The target is phosphoinositide phospholipase C from Boreoeutheria, in a sequence that may be one domain of it, and the binder is a nanobody; each chain is numbered sequentially as shown.

Target sequence: MGRILNPYSRAPPGPSTSLVGYPAPASPGPGLPISQDVLLMQKGTMMRKVRSKNWKKLRYFRLQEDGMTISHARQVGARAKASFSISDVETVRNGHESELLRSLAEEFPLEQGFTIVFHGRRSNLDLVANNVEEAQIWMKGLQLLVDFVTNMDQQERLDQYRAGWSQNGDQSH

Starting binder: QVQLQESGGGLVQPGGSLRLSCAASGSVDGISFMGWYRQPPGKQREWVATILSGALELYADSVKGRFAISRDNAKNTVYLQMNDLKPEDTAVYYCNANAGKRLSWGQGTQVTVSS

The predicted pose of the binder on its target:
Amino acid sequence: MGRILNPYSRAPPGPSTSLVGYPAPASPGPGLPISQDVLLMQKGTMMRKVRSKNWKKLRYFRLQEDGMTISHARQVGARAKASFSISDVETVRNGHESELLRSLAEEFPLEQGFTIVFHGRRSNLDLVANNVEEAQIWMKGLQLLVDFVTNMDQQERLDQYRAGWSQNGDQSH
Amino acid sequence: QVQLQESGGGLVQPGGSLRLSCAASGSVDGISFMGWYRQPPGKQREWVATILSGALELYADSVKGRFAISRDNAKNTVYLQMNDLKPEDTAVYYCNANAGKRLSWGQGTQVTVSS
Repeated sequence: MGRILNPYSRAPPGPSTSLVGYPAPASPGPGLPISQDVLLMQKGTMMRKVRSKNWKKLRYFRLQEDGMTISHARQVGARAKASFSISDVETVRNGHESELLRSLAEEFPLEQGFTIVFHGRRSNLDLVANNVEEAQIWMKGLQLLVDFVTNMDQQERLDQYRAGWSQNGDQSH
Repeated sequence: QVQLQESGGGLVQPGGSLRLSCAASGSVDGISFMGWYRQPPGKQREWVATILSGALELYADSVKGRFAISRDNAKNTVYLQMNDLKPEDTAVYYCNANAGKRLSWGQGTQVTVSS
């Protein structure tokens, strides 16, 4: 899998109190499809990381400039505590599918919650966004990125099988 | 269903430039990303660049700083501007597009970089 660079290089302003409250970029006209989901993820937001009923911590999550790395820190501008690659993510689930988040439904609406499921034995990452709109932004944007990486991996496997069958010029997709 | 047609390939000297186009037709409203792959002679197809919905551009390390992907949604067309071309950029270039989790491919356009 090749390395991925994002020439879209501007660090977004840090979030103030809510992604939904920060000024939207100019609306794209027809012919300029700008998904605000990925751009808003690159600006980052404070979300609650949940490990148990009694362990819920605010962390600043953002998609890095490479478009493929999610990092989190204690606050805006702090050094990242940890990060993961989109390639580590198997799928994204809404909060209704998490037993832990369901057990907290009296504290927040489940529609604000979502779960990042990683490949292998890595523990799920349960998150609670500030509101339903931000949860949808992150779930949709993450799923788009996961779909892209999944398609790349599938194409590499298919190309390897085809290289085993044919050497010259009889390939079409 | 999305149909893709590449154009703009050709023969060019090292250091030269080419611009590839990929025109999408059919059910284009749901396209979430479009991109370029290439298959060098005798090698497996490799990823080159992708433009995601929202104008996020991703590039393979081997083309960073030399290639630029862009999209004209009014024409449903994606471009690959290739600058400072090298012999190792010789390949058939394929466009792809994802719509509704269905990936579509073009038929490819040949790029040959030779002195």

Every structure and every outcome here is computed, not measured: the predictions of binding come from how a model rates each interface.

What does L103D do, putting a short acid in place of a greasy leucine in the binder's CDR3? The candidate is expected to be a much stronger binder than the starting design. Leu103 packs against the target's Asn151 and Gln155, both polar. Asp103 hydrogen-bonds to both instead, which probably suits them better than a hydrocarbon side chain does. The pose also shifts: the side chains of Ser53 and Arg71 now hydrogen-bond to the backbone of the target's Pro33, and that of Asn76 to the backbone of Leu32, while Lys101 loses its salt bridge with Asp147. L103D is carried forward into the parent.

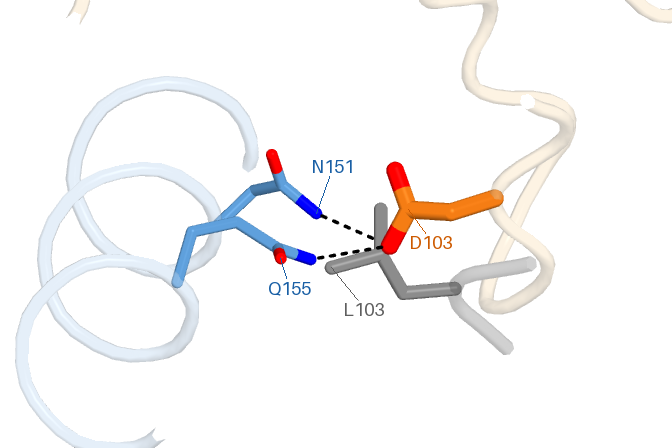
Close-up of L103D, with the old side chain in gray, the new one in orange and the target's Asn151 and Gln155 in blue. Only one of the repeated predictions is pictured each time, with dashes for its possible hydrogen bonds; the text follows the consensus of the predictions, so the two can differ.

Can CDR2 carry an acid at position 56, as in L56E? Predicted affinity is far lower than the parent's. Leu56 packs on the target's Val38 and Gly67, a largely nonpolar patch. With Glu56 the model no longer settles on a reliable placement, so there are no new contacts to read. A likely reason is that a charged side chain is costly to bury where leucine fits comfortably. The parent keeps Leu56.

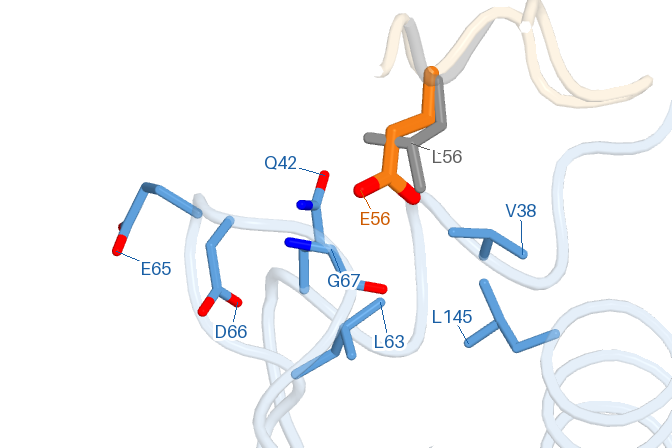
Close-up of L56E laid onto the earlier design's pose, with the target's Val38, Gly67 and nearby residues.

What if a single hydroxyl is added to the CDR1 aromatic, F33Y? The substitution is expected to hurt badly. Phe33 packs on the target's Phe148 and Asn151; Tyr33 still packs on Phe148 and even gains a hydrogen bond to Asn151. But the pose moves, and Val28 loses its packing on Gly31, while Ser53 and Arg71 lose their hydrogen bonds to the backbone of Pro33. The local gain apparently doesn't pay for those losses. Phe33 stays in the parent.

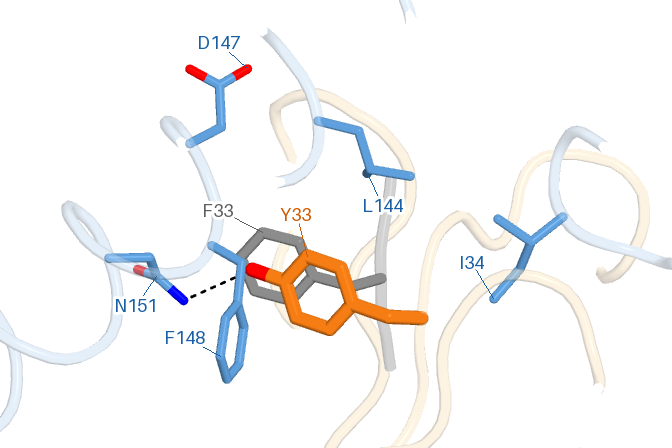
Close-up of F33Y beside the target's Ile34, Leu144, Asp147, Phe148 and Asn151.

Does position 33 need a ring at all, or will the branched aliphatic side chain of F33I do? By the model, this candidate is far less likely to bind than the parent. Phe33's packing on the target's Phe148 and Asn151 has no dependable replacement, because the binder's placement becomes uncertain. Isoleucine is smaller and has no flat aromatic face to set against Phe148, which may be why. The parent is unchanged.

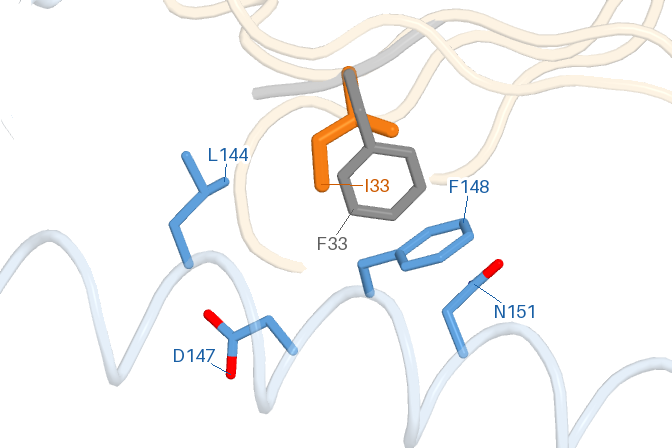
Close-up of F33I laid onto the earlier design's pose, near the target's Leu144, Asp147, Phe148 and Asn151.

What follows from S53A, which strips the hydroxyl from a CDR2 serine? The candidate scores above the parent, a plain improvement. Ser53's side chain hydrogen-bonds to the backbone of the target's Pro33, and that bond goes. In exchange, Ala53 packs on Ser35 and pairs with it backbone to backbone, while Lys101 regains its salt bridge with Asp147. Perhaps the smaller side chain lets the loop sit closer to the target. S53A joins L103D in the parent.

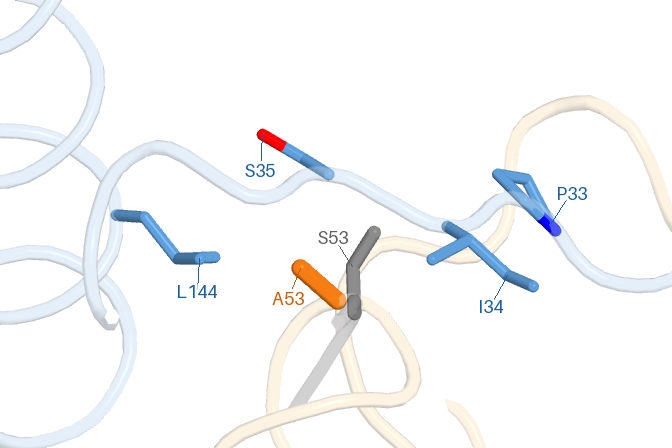
Close-up of S53A by the target's Pro33, Ile34, Ser35 and Leu144.

With aspartate now at 103, would a smaller, uncharged polar group serve as well, as in D103S? Predicted affinity is lower, plainly so. Asp103 hydrogen-bonds to the target's Asn151 and Gln155, whereas Ser103 keeps only the bond to Asn151. Phe33 gains packing on Asp147, and contact with Asp159 passes from Arg45 to Gln44, but this doesn't make up the difference. The shorter side chain probably can't serve both partners. Asp103 remains.

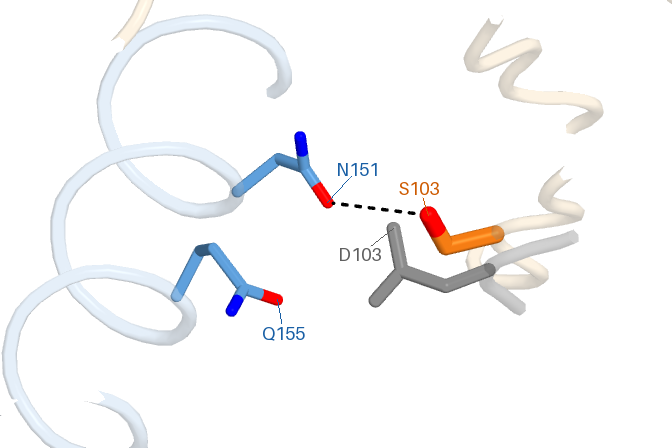
Close-up of D103S with the target's Asn151 and Gln155.

How does CDR2 take a proline in place of glycine, G54P? It is expected to be a much weaker binder. Gly54 itself only grazes the target's Pro33 and Ile34, and Pro54 does little more against Ser35 and Gln36. The damage shows elsewhere: the pose shifts, Ala53 loses its backbone pairing with Ser35, Ala55 its packing on Leu39 and Gln44 its packing on Ala163. Proline's rigidity may force the loop out of the shape it needs. Gly54 stays.

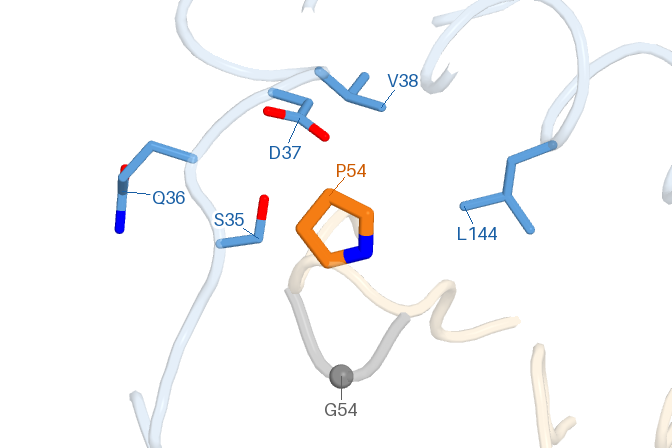
Close-up of G54P, with the old binder laid onto the new pose, near the target's Ser35, Gln36, Asp37, Val38 and Leu144.

Is the small CDR1 serine at 32 replaceable by something smaller still, S32G? The candidate scores far below the parent. Ser32 makes only marginal contact with the target's Leu144, and Gly32 makes no lasting contact. The pose shifts and Lys101's salt bridge with Asp147 disappears. Glycine's added flexibility might loosen CDR1, but these few contacts don't fully explain so large a drop. Ser32 is retained.

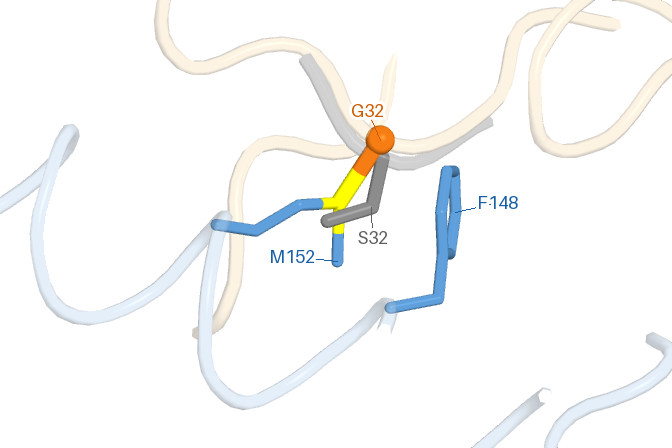
Close-up of S32G, with the old binder laid onto the new pose, by the target's Phe148 and Met152.

Next door, what does a bulky aromatic do in I31Y? The model makes this candidate much less likely to bind. Ile31 lightly touches the target's Leu32 and Pro33; Tyr31 touches only Pro33. Leu56 picks up packing on Gly67, but the shifted pose costs Ala53's pairing with Ser35, Ala55's packing on Leu39 and Lys101's salt bridge with Asp147. The larger side chain may simply not fit without moving the binder. The parent keeps Ile31.

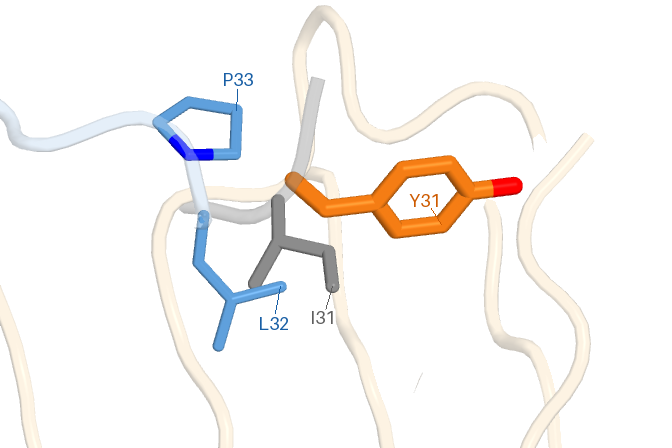
Close-up of I31Y with the target's Leu32 and Pro33.

What happens when two loops change together, with G54W in CDR2 and K101N in CDR3? Predicted affinity is lower than the parent's, though not drastically. Trp54 gains broad packing on the target's Ser35, Val38, Met41, Gly141, Leu144 and Leu145, plus a backbone pairing with Ser35. Against that, Asn101 can't replace Lys101's salt bridge with Asp147, Met34 loses its packing on Leu32, and Ala53 gives up its contacts with Ser35. More contact is evidently not enough, but the pair can't be separated to show which substitution does the harm. Neither is kept.

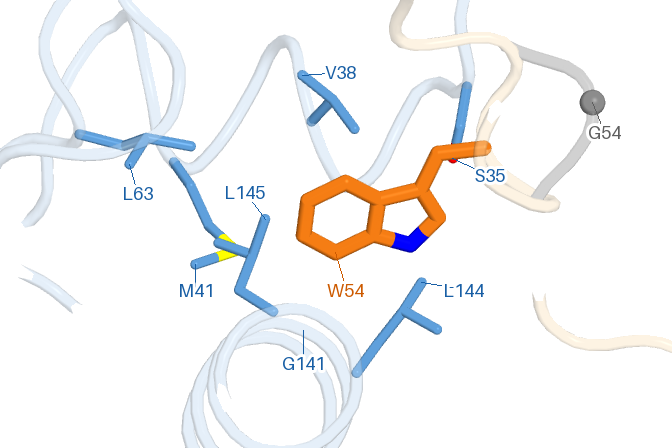
Close-up of G54W, with the old binder laid onto the new pose, among the target's Ser35, Val38, Met41, Leu63, Gly141, Leu144 and Leu145.

Could a long, positively charged side chain work at position 33, as in F33R? This substitution is expected to hurt severely. Phe33's packing on the target's Phe148 and Asn151 is lost to a placement the model can't fix with any certainty. Asp147 is close by, but a possible charge attraction evidently doesn't stand in for the aromatic packing. Phe33 holds its place.

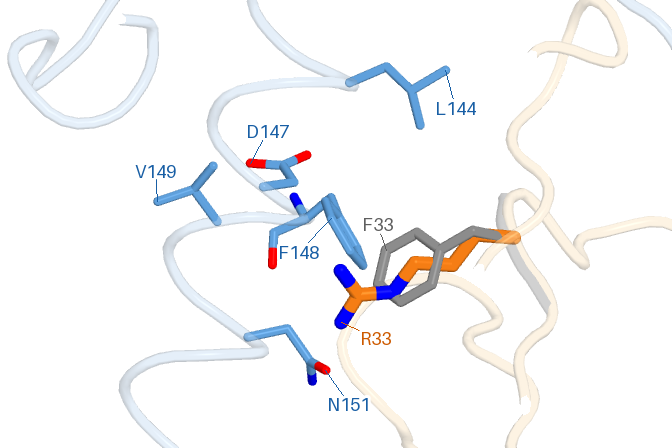
Close-up of F33R laid onto the earlier design's pose, near the target's Leu144, Asp147, Phe148, Val149 and Asn151.

And at position 31, what of the smaller, more polar I31T? The candidate is expected to be a far weaker binder than the parent. Ile31's light touches on the target's Leu32 and Pro33 give way to an unreliable pose. Threonine is less greasy, which may suit these nonpolar neighbors less, though such slight contacts hardly account for the size of the fall. Ile31 stays.

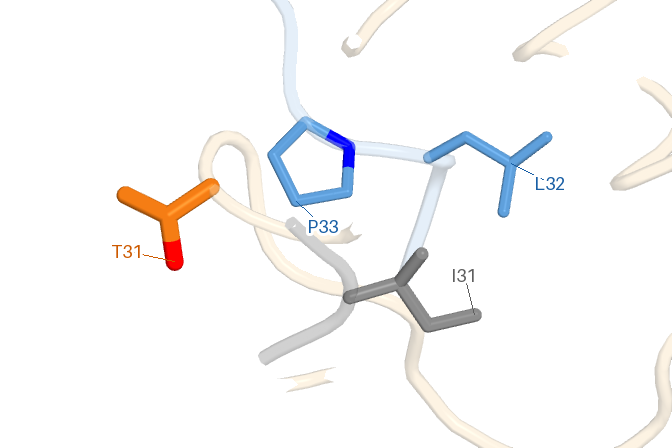
Close-up of I31T laid onto the earlier design's pose, by the target's Leu32 and Pro33.

Does one extra methyl matter in CDR1, G30A? Predicted affinity is essentially level with the parent's. Gly30 and Ala30 alike just brush the target's Pro33, and no other contact changes. The methyl seems to meet nothing that rewards or resists it. Without a gain, the parent keeps Gly30.

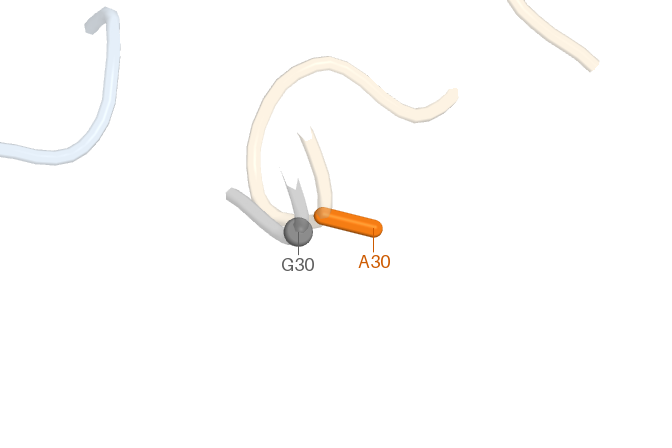
Close-up of G30A, where no target residue is near enough to be drawn.

What do V28I in CDR1 and L56D in CDR2 do as a pair? Together they score far below the parent. Val28 packs on the target's Gly31 and Leu56 on Val38, but neither replacement has a trustworthy pose. An acid at 56 again faces a nonpolar neighbor, and L56E alone fares just as badly in an earlier parent, so L56D is a reasonable suspect. V28I is never tested alone, so its share is unknown. Both are dropped.

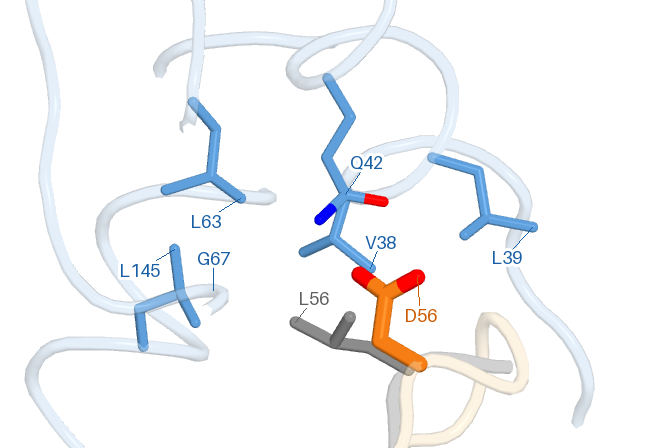
Close-up of L56D laid onto the earlier design's pose, near the target's Val38, Leu39, Gln42, Leu63, Gly67 and Leu145.

What if CDR1 takes a larger aromatic, F33W, while CDR2 gains a little bulk through A55V? The pair is expected to help, with a plain gain over the parent. Phe33 packs on the target's Phe148 and Asn151; Trp33 keeps both and adds Leu144 and Asp147. Val55 packs on Leu39, as Ala55 does. Leu56 also regains Gly67, while Lys101 loses its salt bridge with Asp147. Trp33's broader surface plausibly contributes, but the two substitutions aren't separated. Both enter the parent.

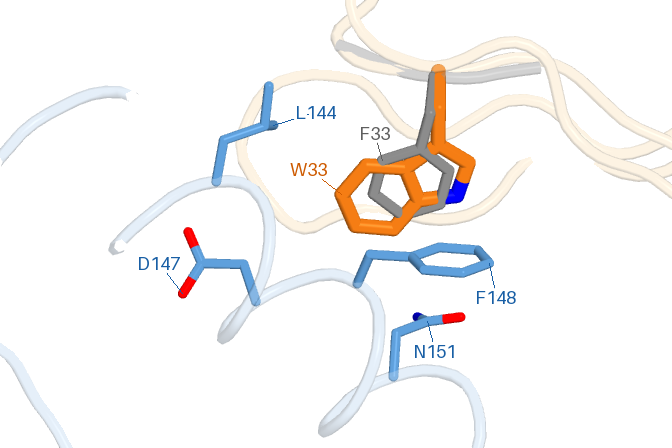
Close-up of F33W against the target's Leu144, Asp147, Phe148 and Asn151.

Which design stands best overall? It is the one carrying L103D, S53A, F33W and A55V, with a predicted affinity far above that of the starting binder.

Best design: QVQLQESGGGLVQPGGSLRLSCAASGSVDGISWMGWYRQPPGKQREWVATILAGVLELYADSVKGRFAISRDNAKNTVYLQMNDLKPEDTAVYYCNANAGKRDSWGQGTQVTVSS

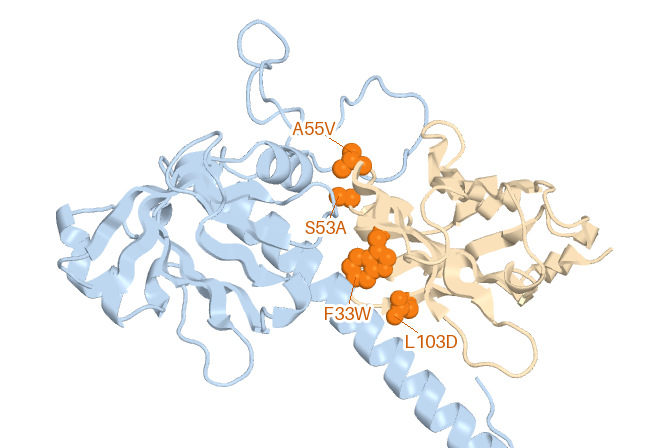
The whole complex, with the target in pale blue, the binder in pale orange and the side chains that differ from the start as orange spheres.

What, then, does this target want from a binder? The predictions favor a broad aromatic at 33 to cover Phe148 and its neighbors: tryptophan does well alongside A55V, while tyrosine, isoleucine and arginine all fare badly. At 103 they favor aspartate, which engages both Asn151 and Gln155, over leucine or serine. Position 56 calls for a greasy side chain such as leucine against Val38 and Gly67, and acids there are best avoided. Small alanine suits 53, beside Ser35. Positions that hardly touch the target still matter: Ile31 and Ser32 tolerate none of the changes tried, and Gly54 is best not made proline, with tryptophan there doubtful because it is tried only with K101N. Position 30 looks indifferent to a methyl. Lys101's salt bridge with Asp147 comes and goes, and the best design lacks it, so it seems helpful at most. Arg45, which bonds to Gln155 and pairs its charge with Asp159, is never varied, but its contacts make it a sensible residue to keep.